The surface that the binder covered was one face of a helix rich in arginine and lysine, together with the loops at its ends and part of a nearby strand. Positive charge dominated this face, but between the charged side chains lay a greasy strip of valine and leucine. The target was a DUF2188 domain-containing protein from Amycolatopsis, and the sequence shown may be only one domain of it. The binder was a minibinder of 89 residues. All structures and outcomes described here were computed, not measured, and only experiments could confirm them.

Target sequence: MAEGDVHTYYEDGLWKNRVEGGRRASNTSPRRVDAVLAGRQIARKRRVGHFVHTPEGEVETERDFRPRRTER

Starting binder sequence: DEEIVDEIDDEDIEEMRQIFRLALTQGISGAAAVQALLVHFRGNRAAQRLLRRLLRRIRAAGGKLSIRQNMAIYDEVAAEWRREQRAAQ

Predicted starting complex, target first:
Amino acid sequence: MAEGDVHTYYEDGLWKNRVEGGRRASNTSPRRVDAVLAGRQIARKRRVGHFVHTPEGEVETERDFRPRRTER
Amino acid sequence: DEEIVDEIDDEDIEEMRQIFRLALTQGISGAAAVQALLVHFRGNRAAQRLLRRLLRRIRAAGGKLSIRQNMAIYDEVAAEWRREQRAAQ
């Protein structure tokens, strides 16, 4: 888990996106697909990781947009 | 300024597949789901080409498609795309 990573999770009947290190959801949606798309776009633009959680809280999928750390 | 991207890899294809399926399970039509993906991937020309092909096929199938029917069309389009990529290397 790294500073700036985006998490899409379920809370209080809504799907939410939160940036790691932030205290509040940056956006919310009643539909999971909308929140996932929004979170993915944030992570891609910021070039950070994106974690999608199950309603139970476990990480279900992840995608990393960080630049390669080693390149020859 | 966002970089224009003109390639998709297997991770992109799987990502689009998962989001497409997720939209369908939430009651979104196949056409509407592809339209949402087109907006999301608007900076990726390769994704645009794949998604527009998918949209045409879904619309040509007409009527109301089940999730399984929509996913079969997606898988057909993705397989064609992968075959085309292999032929172009």
């Amino acid at each position: 888990m790294a500073e700036g990573d985006v998490h899409t999770y379920y809370e209080d009947g809504l799907w939410k996106n939160r940036v790691e290190g932030g205290r509040r959801a940056s956006n919310t949606s009643p539909r999971r697909v909308d929140a996932v798309l929004a979170g993915r776009q944030i992570a891609r633009k910021r070039r950070v990781g994106h974690f999608v959680h199950t309603p139970e809280g476990e990480v279900e999928t992840e995608r990393d947009f960080r630049p390669r750390r080693t390149e020859r | 300024d966002e970089e224009i991207v003109d390639e998709i890899d297997d991770e992109d294809i799987e990502e689009m597949r998962q989001i497409f399926r997720l939209a369908l399970t939430q009651g979104i039509s196949g056409a509407a789901a592809v339209q949402a993906l087109l907006v999301h991937f608007r900076g990726n020309r390769a994704a645009q080409r794949l998604l527009r092909r998918l949209l045409r096929r879904i619309r040509a199938a007409g009527g109301k498609l089940s999730i399984r029917q929509n996913m079969a069309i997606y898988d057909e389009v993705a397989a064609e795309w992968r075959r085309e990529q292999r032929a172009a290397q």

In the starting design, two binder helices did most of the work. On the first, the binder's Glu11, Asp12 and Glu15 formed salt bridges with target arginines: all three reached Arg63, and Glu15 also reached Arg40 and Arg44. Further along, the binder's Ile19 and Leu22 covered the greasy strip, while the side chain of Gln26 hydrogen-bonded to the target's backbone at Arg32 and Val33. Ile28, in the loop that followed, lay on the target's Arg31. From the second helix, the binder's His40 rested on the target's Leu37, Arg40 and Gln41. Each candidate below was built from the best design so far and compared with it.

The first candidate carried the swap F41L, on the binder's second helix. Phe41 had made only slight contact with the target's Arg44. The modelled interaction got weaker, so the starting design was kept. Leu41 could not be placed with confidence, so its contacts are unknown. One possible reason is the loss of the aromatic ring, which can sit favorably against a positive charge.

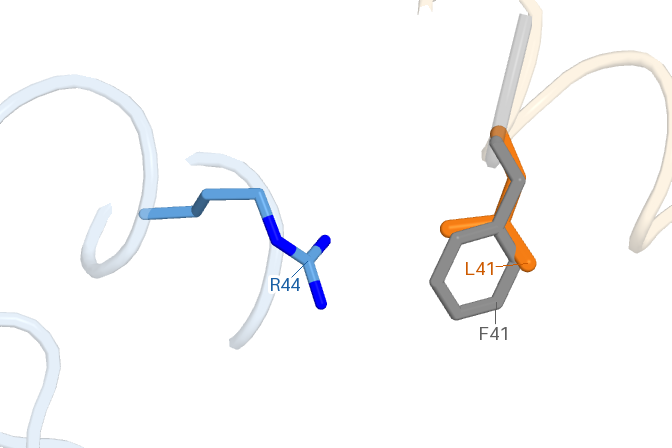
F41L laid onto the earlier design's pose, with the old side chain gray, the new one orange and the target's Arg44 blue. Dashes in these pictures mark polar contacts in a single prediction; only those that persist from model to model count as bonds in the text.

Next came E11Q, on the binder's first helix, where Glu11 had formed a salt bridge with the target's Arg63. Predicted affinity fell, and the starting design remained the best. The model gave no reliable placement for Gln11. Glutamine is close to glutamate in size but has no charge, so the lost attraction to Arg63 probably mattered.

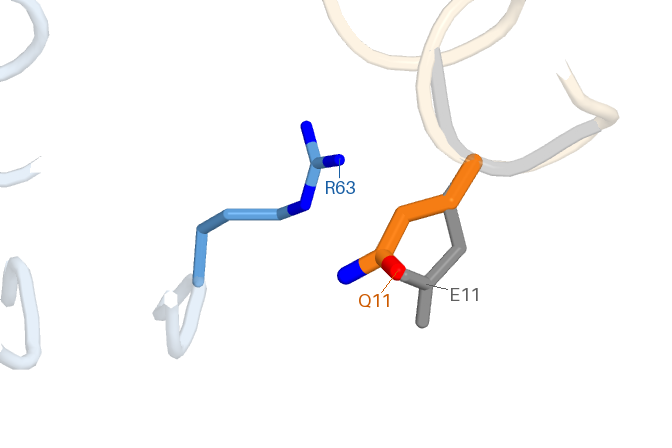
E11Q laid onto the earlier design's pose, near the target's Arg63.

The following candidate tested L22P, in the middle of the binder's first helix. Leu22 had been buried against the target's Arg32, Val33 and Val36. This swap also weakened the modelled interaction and was dropped. Where Pro22 would sit was unclear. Proline usually disrupts a helix, and it is smaller than leucine, so both the helix and its greasy contact may have suffered.

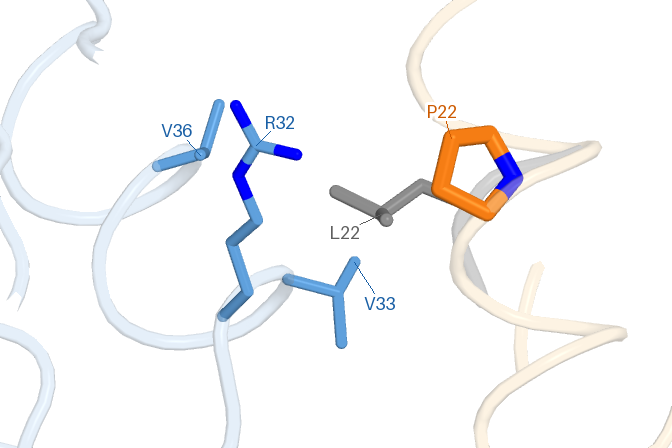
L22P laid onto the earlier design's pose, with the target's Arg32, Val33 and Val36.

H40M then replaced the binder's His40, which had lain across the target's Leu37, Arg40 and Gln41. The candidate was predicted to bind less well than the best design so far, which stayed unchanged. No trustworthy contacts could be read for Met40. Methionine is nonpolar, which may have suited Leu37 but not the polar residues beside it.

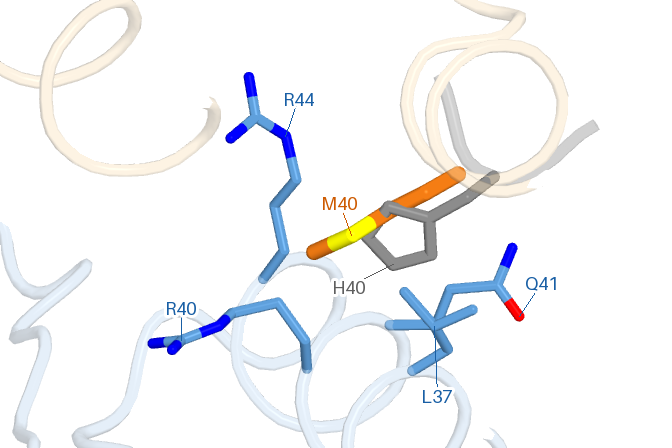
H40M on the binder's second helix, with the target's Leu37, Arg40, Gln41 and Arg44.

Another candidate combined L22E, Q26I and H40M. In the best design so far, the binder's Leu22 covered Arg32, Val33 and Val36 of the target, Gln26 hydrogen-bonded through its side chain to the backbone of Arg32 and Val33, and His40 touched Leu37, Arg40 and Gln41. Predicted affinity fell, and nothing was carried forward. None of the three new side chains had a dependable position. The set put a charge on the greasy strip and removed a hydrogen-bonding side chain, but the share of each swap cannot be separated.

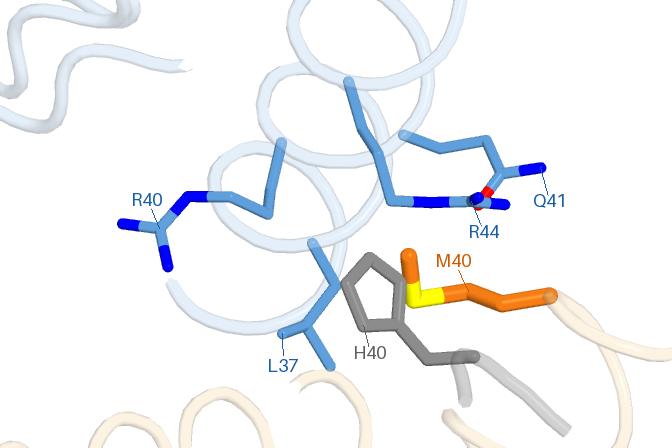
H40M from the candidate that also carried L22E and Q26I, with the target's Leu37, Arg40, Gln41 and Arg44.

Q26E, H40S and F41Y were tried together next. They replaced the hydrogen-bonding Gln26, the His40 that lay over Leu37, Arg40 and Gln41, and the Phe41 that only grazed Arg44. The modelled interaction was essentially unchanged, so the best design so far was not replaced. The side chain of Glu26 kept a hydrogen bond to the backbone of the target's Val33 and rested on Arg32 and Val33. Ser40 hydrogen-bonded to Arg44 through its own backbone, and Tyr41 lay against Arg44. These new contacts may have made up for those lost, though the swaps were not tested apart.

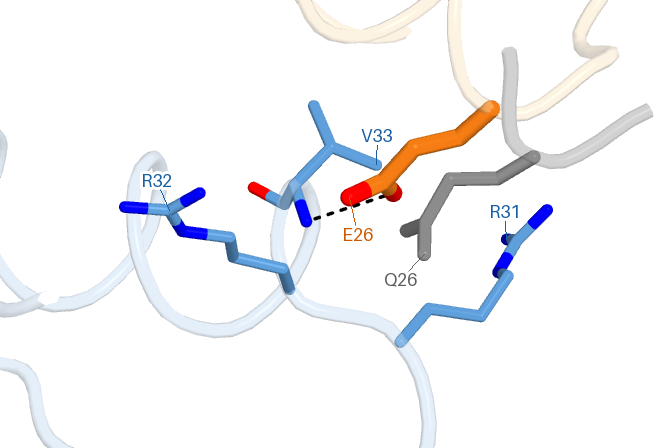
Q26E from the candidate that also carried H40S and F41Y, with the target's Arg31, Arg32 and Val33.

L22Q, I28E and H40L made up the next candidate. The old Leu22 touched the target's Arg32, Val33 and Val36, the old Ile28 sat on Arg31, and the old His40 covered Leu37, Arg40 and Gln41. Together the swaps weakened the modelled interaction, and the starting design still stood. The new contacts could not be resolved. Placing polar glutamine against the valines is a plausible cause, but the other two swaps may have contributed.

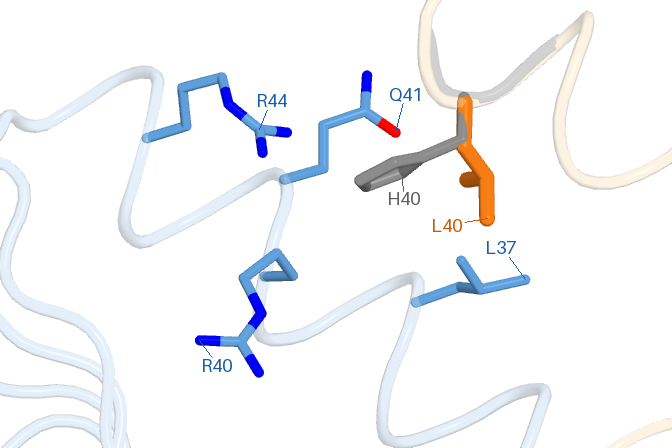
H40L laid onto the earlier design's pose, from the candidate with L22Q and I28E, near the target's Leu37, Arg40, Gln41 and Arg44.

The candidate after that joined E2D, E11F and I28M. Glu2, near the start of the binder, had no steady contact with the target at this stage. Glu11 held its salt bridge with Arg63, and Ile28 lay on Arg31. Predicted affinity dropped, and the set was discarded. The model was unsure of all three new side chains. Phenylalanine cannot replace the negative charge facing Arg63, which is the likeliest single problem, though not an isolated one.

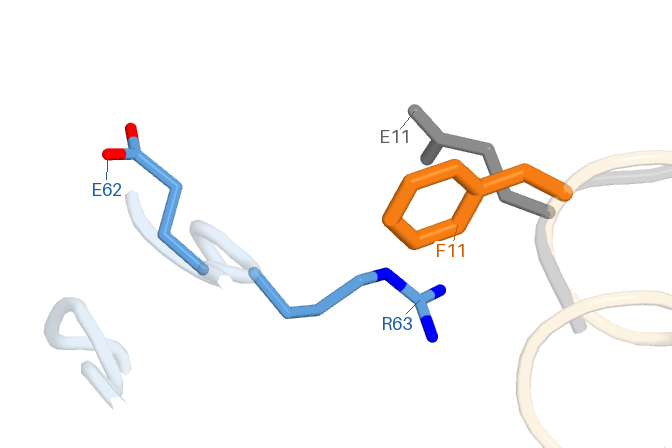
E11F laid onto the earlier design's pose, from the candidate with E2D and I28M, near the target's Glu62 and Arg63.

I19A was tried alone. The binder's Ile19, on its first helix, had packed against the target's Leu37. The modelled interaction became weaker, and Ile19 was retained. Ala19 had no confident position. Alanine is much smaller than isoleucine and probably left Leu37 less well covered.

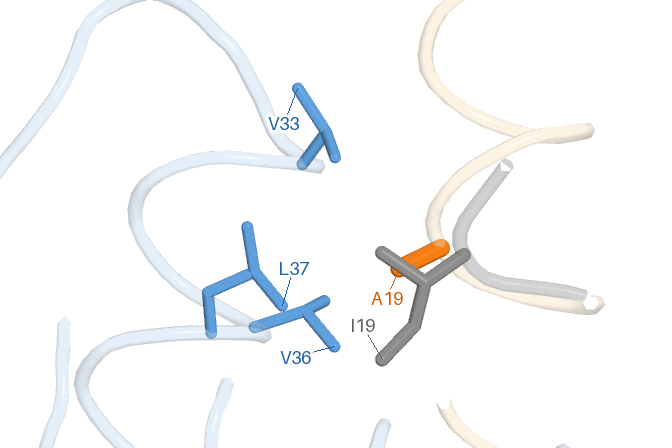
I19A on the binder's first helix, with the target's Val33, Val36 and Leu37.

H40N returned to the position where His40 touched the target's Leu37, Arg40 and Gln41. Predicted affinity rose, and this candidate became the best design so far. The side chain of Asn40 hydrogen-bonded to the backbone of Leu37 and also to Arg44, while the residue's own backbone made another hydrogen bond to Arg44. Elsewhere, the binder's Glu11 now packed on Arg63. A compact, polar side chain probably suited this mixed patch better than the histidine ring.

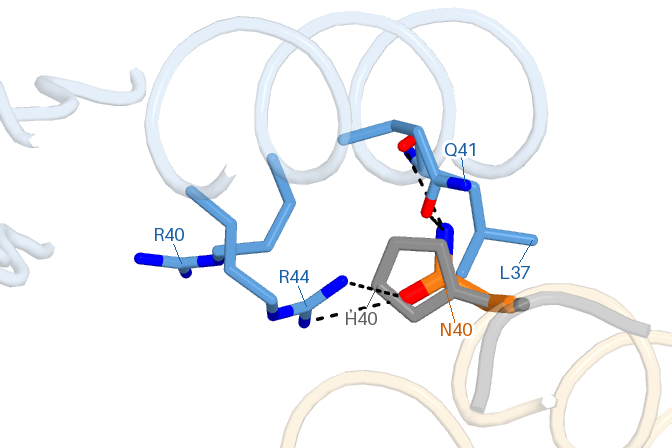
H40N on the binder's second helix, with the target's Leu37, Arg40, Gln41 and Arg44.

From this new base, one candidate carried E11M, A23L and I28D. Glu11 both packed on and formed a salt bridge with the target's Arg63, Ala23 sat against Val33, and Ile28 rested on Arg31. The modelled interaction got weaker, so the design with Asn40 was kept. None of the replacements could be located reliably. Methionine gave up the charge that had faced Arg63, a probable part of the loss, but the three swaps were never separated.

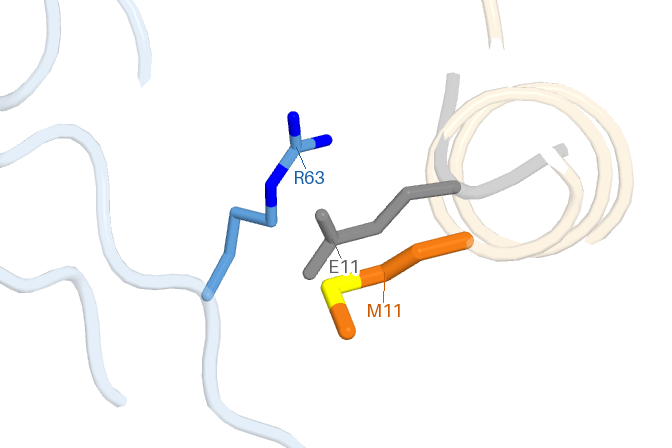
E11M from the candidate with A23L and I28D, near the target's Arg63.

L22A, A23E and L37K came next. The binder's Leu22 covered Arg32, Val33 and Val36, its Ala23 touched Val33, and its Leu37 made only marginal contact with the target's own Leu37. Predicted affinity fell sharply, and the best design so far was unchanged. No new contacts could be read with confidence. The swaps removed greasy bulk and introduced charge near a greasy strip, which may explain the large loss without showing which swap caused most of it.

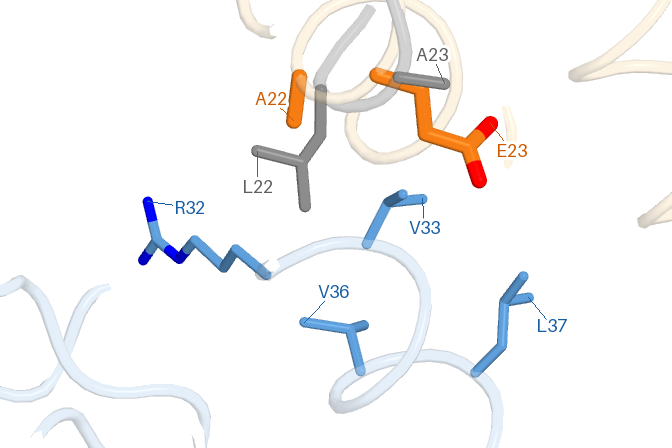
L22A and A23E laid onto the earlier design's pose, with the target's Arg32, Val33, Val36 and Leu37.

E11S tested the salt-bridge position by itself, with Glu11 packing on and pairing with the target's Arg63. The candidate was predicted to bind more weakly, and Glu11 stayed. Ser11 made no steady contact with the target. Serine is short and uncharged, so it probably could neither reach Arg63 nor attract it.

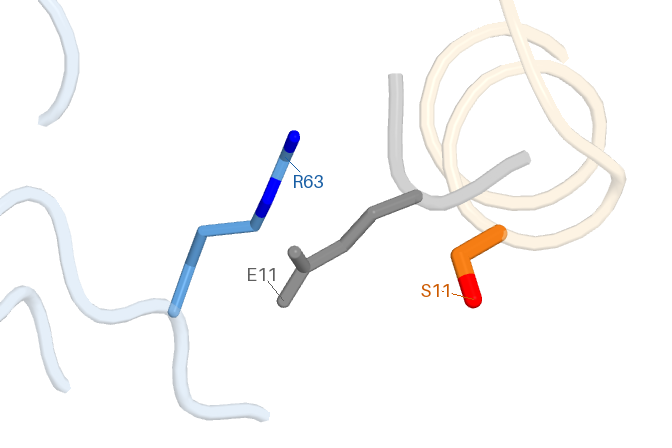
E11S on the binder's first helix, near the target's Arg63.

E15N, L22F and N40R were combined in the following candidate. Glu15 had salt bridges with the target's Arg40, Arg44 and Arg63; Leu22 covered Arg32, Val33 and Val36; and Asn40 hydrogen-bonded to Leu37 and Arg44. The modelled interaction became much weaker, and none of these swaps was adopted. The positions of the new side chains were uncertain. Losing a negative charge and adding a positive one beside the target's arginines would be expected to cause repulsion, although L22F may also have done harm.

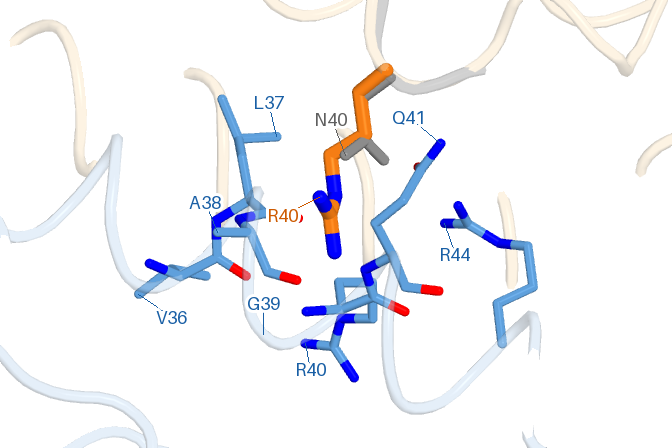
N40R laid onto the earlier design's pose, from the candidate with E15N and L22F, near the target's Leu37, Arg40, Gln41 and Arg44.

Another candidate brought together Q18R, Q26E and G43N. Gln18 had scarcely met the target's Thr61, Gln26 held the backbone of Arg32 and Val33 through its side chain, and Gly43, in the loop after the second helix, had no steady contact. Predicted affinity rose by a large margin, making this the best design so far. Arg18 packed on Thr61, Asn43 on Arg44, and Glu26 on Arg31, Arg32 and Val33 while keeping both backbone hydrogen bonds. The binder's Glu2 gained a salt bridge with Arg44 and packed on Lys45, and the backbone of Asn40 hydrogen-bonded to Arg40, but Glu15 lost its salt bridge with Arg44. Glutamate's negative charge beside two arginines may have helped, but the gain belongs to the set.

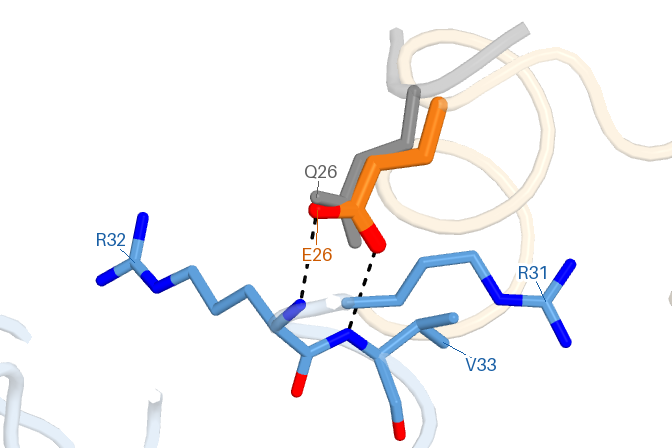
Q26E from the candidate with Q18R and G43N, with the target's Arg31, Arg32 and Val33.

I28V was then tried on this design, where Ile28 lay on the target's Arg31. Predicted affinity held level, and Ile28 was kept. Val28 only brushed Arg31. The two side chains are both greasy and differ little in size, so a small effect is unsurprising.

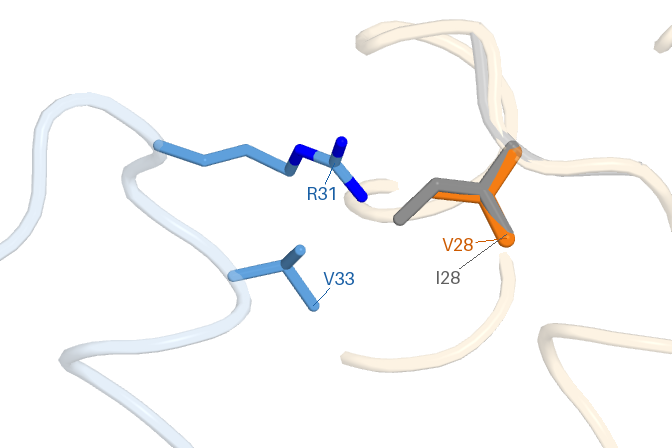
I28V in the binder's loop, with the target's Arg31 and Val33.

The overall best was therefore the design carrying H40N, Q18R, Q26E and G43N, with a predicted affinity far above that of the starting design.

Best binder sequence: DEEIVDEIDDEDIEEMRRIFRLALTEGISGAAAVQALLVNFRNNRAAQRLLRRLLRRIRAAGGKLSIRQNMAIYDEVAAEWRREQRAAQ

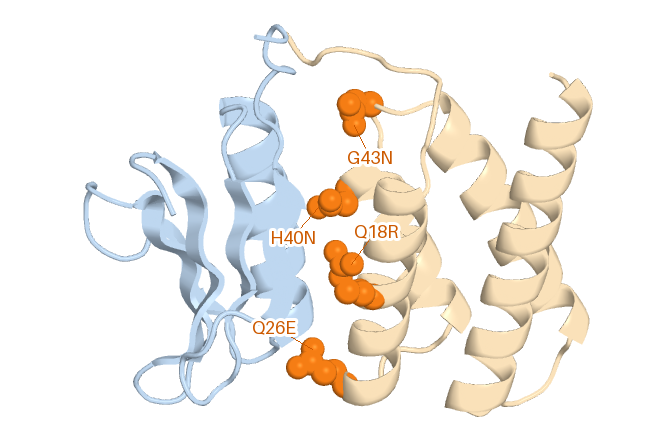
The whole final complex, with the target pale blue, the binder pale orange and the side chains that differ from the start shown as orange spheres.

Taken together, the predictions favored a binder that met this target's arginines with negative charge and its valine and leucine strip with greasy side chains. Position 11 gave the clearest lesson: glutamine and serine each weakened the modelled interaction on their own, and candidates with phenylalanine or methionine there also did worse. Glutamate was the choice to keep. Glu15 and Asp12 appeared to serve the same purpose, but Glu15 was changed only within a group and Asp12 not at all.

Along the greasy strip, the predictions favored isoleucine at 19 and leucine at 22. Alanine at 19 and proline at 22 each did harm alone, and every grouped candidate that changed Leu22 also lost ground. Ala23 looked best left small and uncharged, though only grouped swaps tested it. At 28, valine did about as well as isoleucine; acidic residues and methionine appeared only in weaker groups.

Position 40 favored a small polar side chain. Asparagine improved on histidine by itself, serine was tolerated in a group, and methionine was worse alone. Leucine and arginine appeared only in groups that lost ground. At 41 an aromatic residue seemed preferable, since leucine was worse and tyrosine was tolerated alongside other swaps. Glutamate at 26 was compatible with strong predicted binding, as were arginine at 18 and asparagine at 43, but none of these was tested alone. What the predictions most advised against was removing negative charge opposite Arg63, or trimming the side chains that covered the greasy strip. Added positive charge near Arg40 and Arg44 also looked risky, and the binder's own Arg42, still close to Arg44 and Lys45, remained an untested concern.